Q: What is the target?

A: It is TIS1421-transposase protein A from the Burkholderia cepacia complex, possibly just one domain of it.

Q: Here are the sequences. The target: MYISDQVWSAITDYFDQAHARHRGRGRPRVSRRAVLSGIVSVLLEDMPWGDLPTRQFKVSGNTCWRQFREWVQTGTWSEIVDVLKAAWSQYGRIQWATLLTQAATKRIERMEARRPRQEK

The starting nanobody, numbered sequentially along its chain: EVQLVESGGGLVQPGGSLRLSCTTSTSIFSNSPLGWYRQAPGKQRELVASIFPRGQTTYADSMKGRFTISRDNARNTVFLEMNNLTTEDTAVYYCNAQVFDDSYNVHDYWGQGTQVTVSS

Where is the site?

A: It spans the target's N-terminus, the stretch from L44 to D51, and a largely helical segment from Y91 to Q102. All structures and binding effects described here are computed, not measured.

Q: What does the first trial, F52Y+N105D, do?

A: It ranks far worse than the start. Binder F52, in CDR2, sits against target Y2, L44, W96 and L99, while N105, in CDR3, only grazes target S4. The variant cannot be placed reliably. A hydroxyl may suit that hydrophobic patch poorly, but neither edit is tested alone.

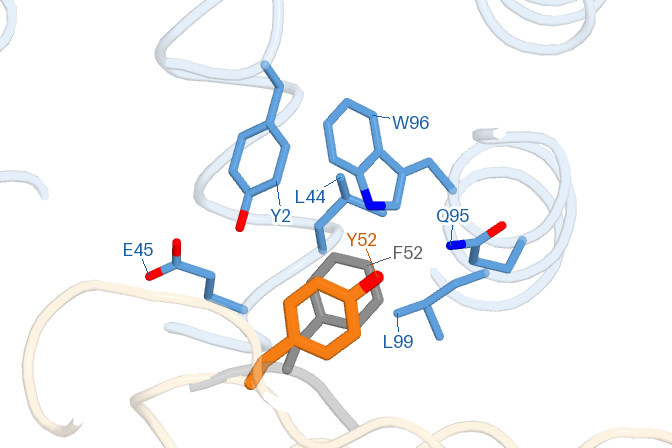
F52Y with target Y2, L44, W96 and L99, showing the old side chain in gray, the new in orange and the target in blue. Only one of the repeated predictions is pictured each time, with dashes for its possible hydrogen bonds; the description keeps to bonds found in a majority of the models.

Q: And P33W+T57Y+F100L?

A: A large predicted loss, again without a trustworthy pose. Binder P33 (CDR1) and T57 (CDR2) only brush target Y2 and L99 respectively, whereas F100 (CDR3) lies against target M1, Y2 and W96. Crowding or the loss of that ring could be responsible.

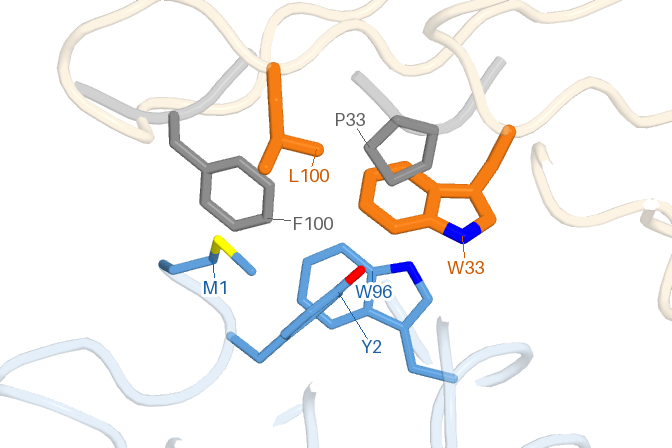
P33W and F100L with target M1, Y2 and W96.

Q: What about D108S, in CDR3?

A: The ranking is essentially unchanged. The salt bridge to target R93 goes, but binder Q98 switches a hydrogen bond from target W96 to R93, and binder S50 gains one to target Q95, perhaps compensating. The start remains the incumbent.

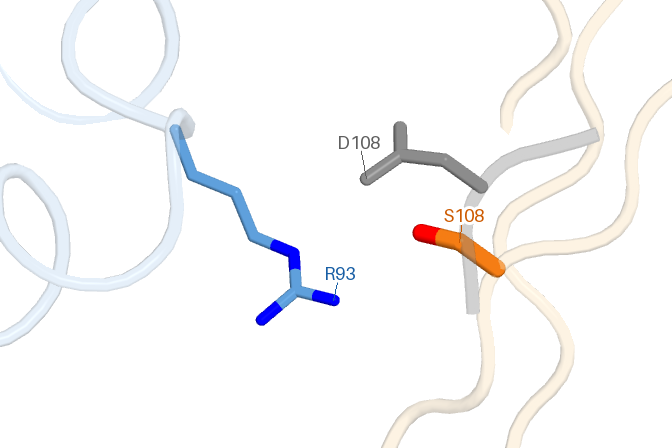
D108S with target R93.

Q: How does P33Y+N105Y fare?

A: It comes out far behind in the prediction. Two marginal binder contacts, with target Y2 and S4, give way to bulky rings, and no dependable pose emerges to show which is at fault.

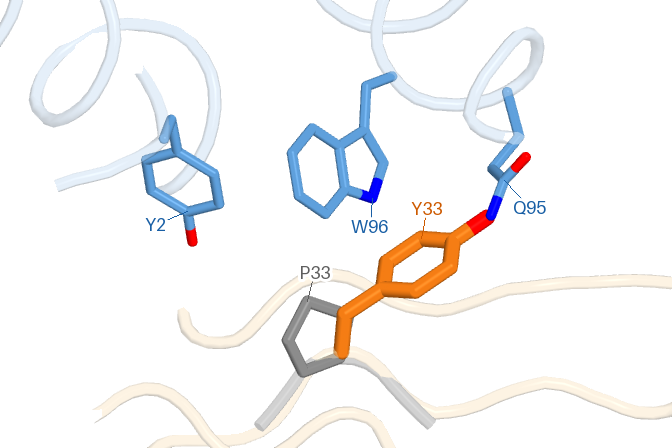
P33Y laid onto the earlier design's pose, with target Y2, Q95 and W96.

Q: And Q56Y+S103Q?

A: The modelled interface deteriorates sharply. Binder Q56, in CDR2, hydrogen-bonds to the backbone of target L43 and L44 and rests on D46 and L99; S103, in CDR3, skims target S4, D5 and R33. Both replacements are larger and might not fit, but the variant's placement is too uncertain to tell.

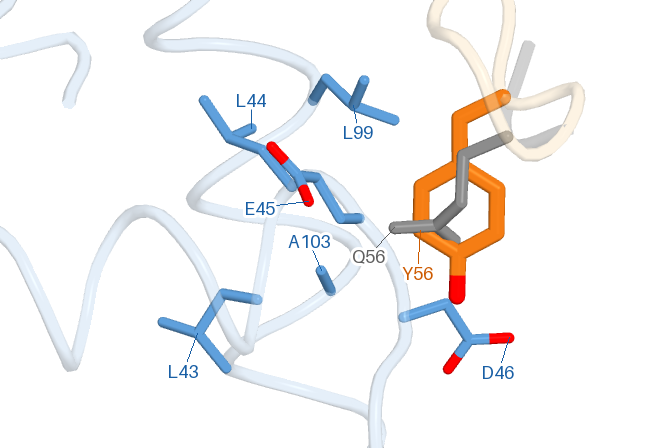
Q56Y with target L43, L44, D46 and L99.

Q: What does P33V do?

A: It ranks better and becomes the incumbent. Where proline hardly reaches target Y2, valine nestles against target W96. A compact hydrophobic side chain plausibly fills space beside that indole ring.

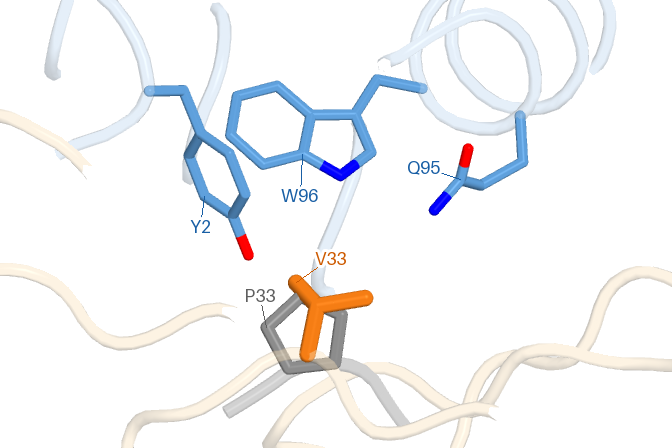
P33V with target Y2, Q95 and W96.

Q: And V33F at the same position?

A: That is expected to reduce affinity greatly, so valine stays. Phenylalanine reaches target L99 as well as W96, but binder F52, P53 and R54 lose their packing against target Y2, E45 and M47 respectively. The ring seems to push CDR2 out of place.

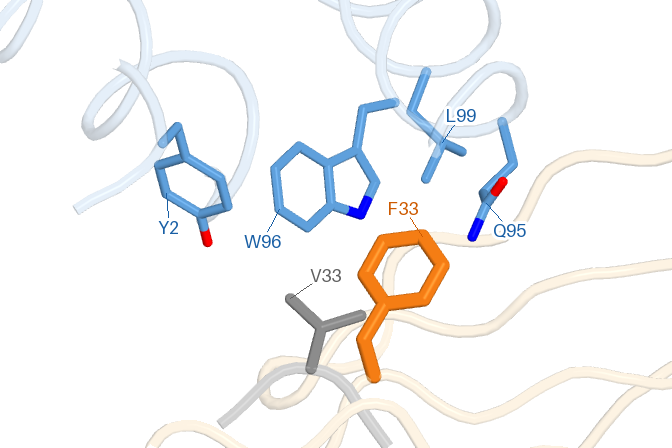
V33F with target Y2, Q95, W96 and L99.

Q: What happens with F52W+T58L+N105S?

A: The modelled interface improves, and all three edits carry forward. Binder W52 keeps the phenylalanine's partners and adds target Q95. In CDR2, L58 trades threonine's contact with target L99 for Q95 and T98. S105 gives up the hydrogen bonds that asparagine makes to target D5 in the incumbent. Broader nonpolar packing may outweigh that, though credit cannot be divided.

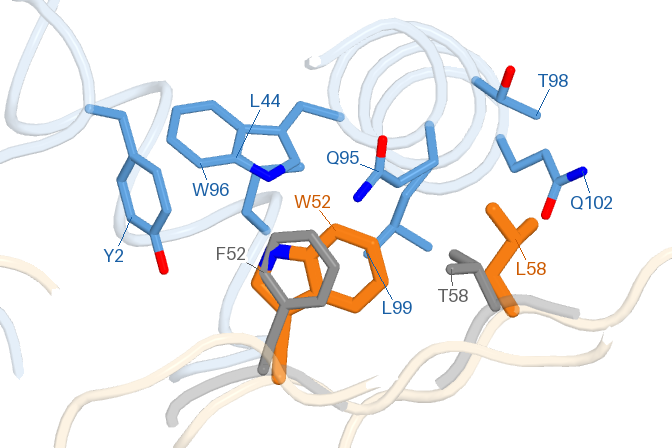
F52W and T58L with target Y2, L44, Q95, W96, T98 and L99.

Q: How about R54W, in CDR2?

A: It ranks far worse. Arginine lies along target E45 and M47 and forms a salt bridge with D51. Tryptophan contacts target Y2 and E45 but has no charge to offer. The pose shifts, and CDR2 loses further contacts while CDR3 gains hydrogen bonds. This acidic patch probably prefers a flexible, positive side chain.

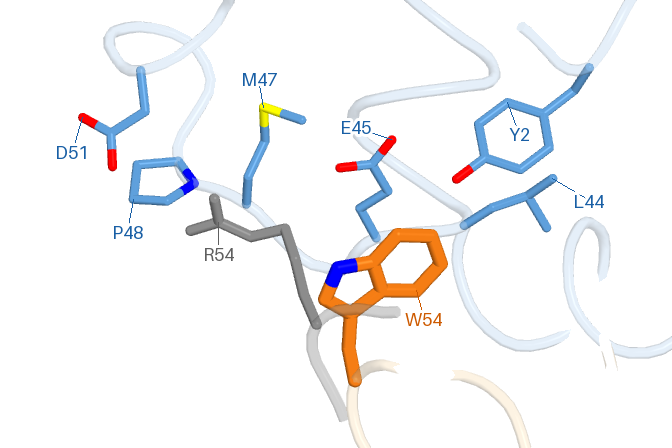
R54W with target Y2, E45, M47 and D51.

Q: And D108L?

A: The prediction stays about level, and the incumbent stands. Leucine loses touch with target R93, while binder S50 and Q98 gain hydrogen bonds to target Q95 and the G92 backbone. As with serine, the salt bridge looks dispensable.

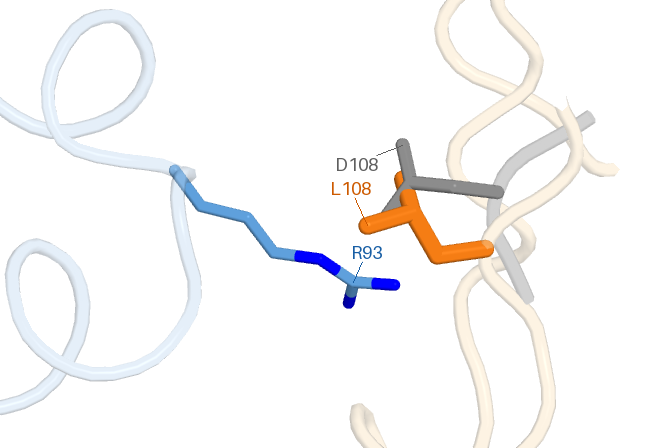
D108L with target R93.

Q: What comes of Q56T+H107N?

A: A predicted gain, making this the incumbent. Binder T56 keeps contact with target L99 but drops glutamine's backbone bonds. In CDR3, N107 makes a backbone hydrogen bond to target R93, which histidine scarcely meets. Binder S50, R54 and Q98 gain bonds to target Q95, E45 and G92 respectively, although V106 leaves target W96. The smaller side chains may let the loops settle closer, but neither edit is isolated.

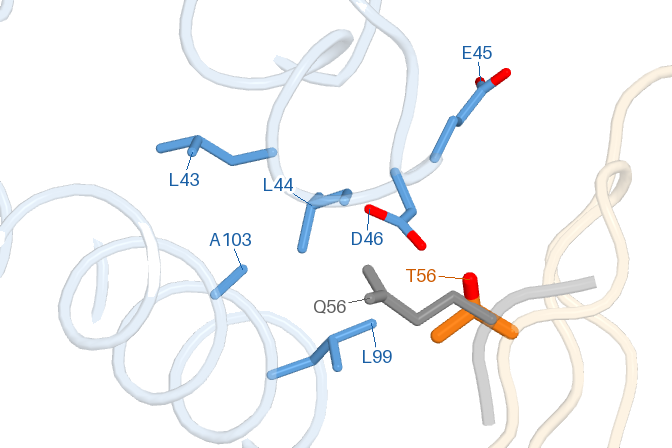
Q56T with target L43, L44, D46 and L99.

Q: And W52G?

A: Predicted binding falls steeply, and no reliable pose remains. Glycine removes the ring spanning target Y2, L44, Q95, W96 and L99, which suggests that this side chain anchors the interface.

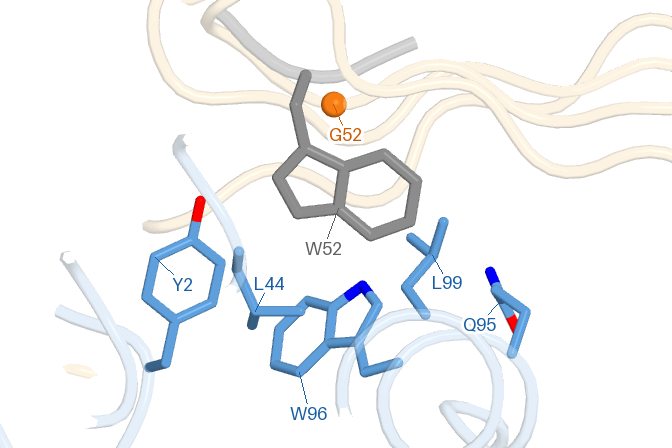
W52G with target Y2, L44, Q95, W96 and L99.

Q: What does V99T do in CDR3?

A: It ranks about the same and is not kept. The hydrogen bond to target R93 comes from the binder's backbone, so threonine preserves it. Binder Q98 and F100 lose packing on target W96, and S103 its bond to target D5; the contacts do not explain why this costs so little.

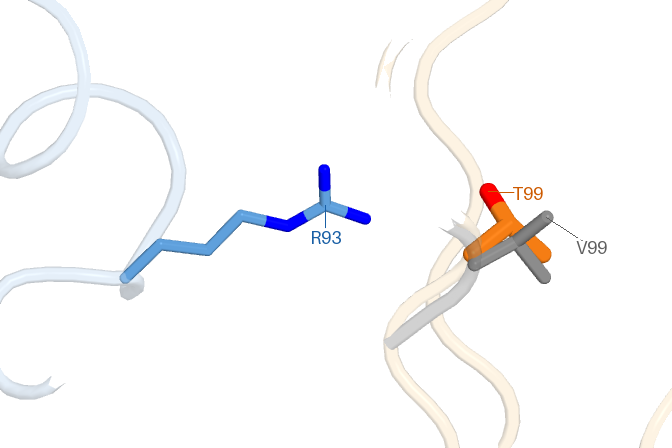
V99T with target R93.

Q: And S103N?

A: There is no clear predicted change, so serine stays. Its backbone pairs with that of target D5, whereas asparagine only grazes target D5 and R33. That bond appears to contribute little.

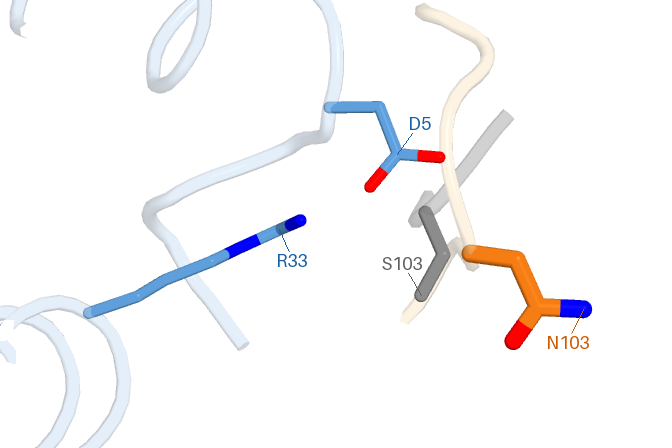
S103N with target D5 and R33.

Q: How does W52F+Y104G+N107H fare?

A: It comes out far behind in the prediction. Binder F52 loses target Q95, and H107 loses the backbone bond to target R93. Position 104, in CDR3, is peripheral either way, though glycine may loosen the loop. Binder S50, V99 and S103 also lose hydrogen bonds, while T56 and V106 gain contacts. The blame cannot be assigned to one edit.

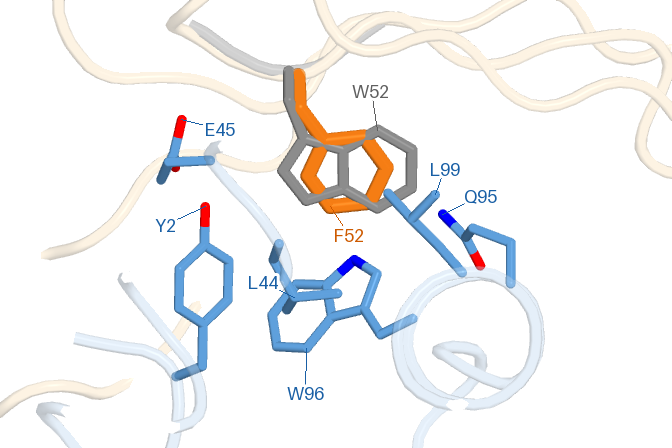
W52F with target Y2, L44, Q95, W96 and L99.

Q: What about V33F on this incumbent?

A: A large predicted loss. Valine's contact with target W96 gives way to a complex with no credible pose, consistent with too little room for a ring.

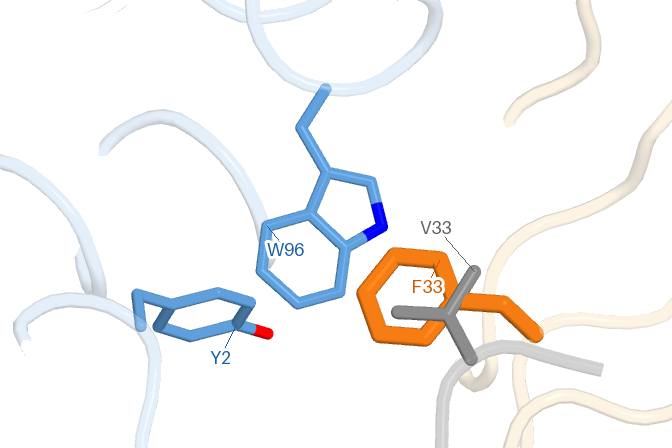
V33F with target Y2 and W96.

Q: Which design is best overall?

A: The one carrying P33V+F52W+Q56T+T58L+N105S+H107N. It ranks far better than the start, and its interface is confidently predicted.

Its sequence: EVQLVESGGGLVQPGGSLRLSCTTSTSIFSNSVLGWYRQAPGKQRELVASIWPRGTTLYADSMKGRFTISRDNARNTVFLEMNNLTTEDTAVYYCNAQVFDDSYSVNDYWGQGTQVTVSS

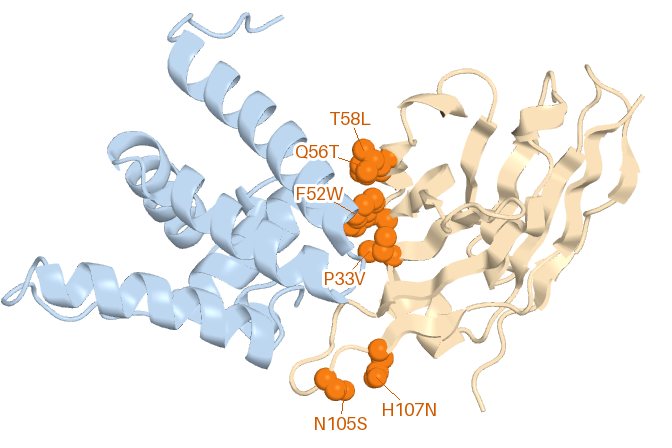
The final complex, with the target pale blue, the binder pale orange and side chains that differ from the start as orange spheres.

Q: So what does this target want from a binder?

A: The predictions favor covering the hydrophobic patch of target Y2, L44, W96 and L99 with a large aromatic at binder position 52, tryptophan in the best design, and a compact valine at 33. They also favor arginine at 54, facing acidic target E45 and D51, although the final model shows it bonding to the E45 backbone rather than pairing with D51.

Binder T56, L58 and N107 belong to favored combinations but are untested singly. F100 covers target M1, Y2 and W96, while Y37, S50 and Q98 hydrogen-bond to target Q95. Binder positions 99, 103 and 108 tolerate the replacements tried, without predicted benefit. The predictions argue against aromatic bulk at 33, removing the ring at 52, and swapping the arginine at 54 for tryptophan.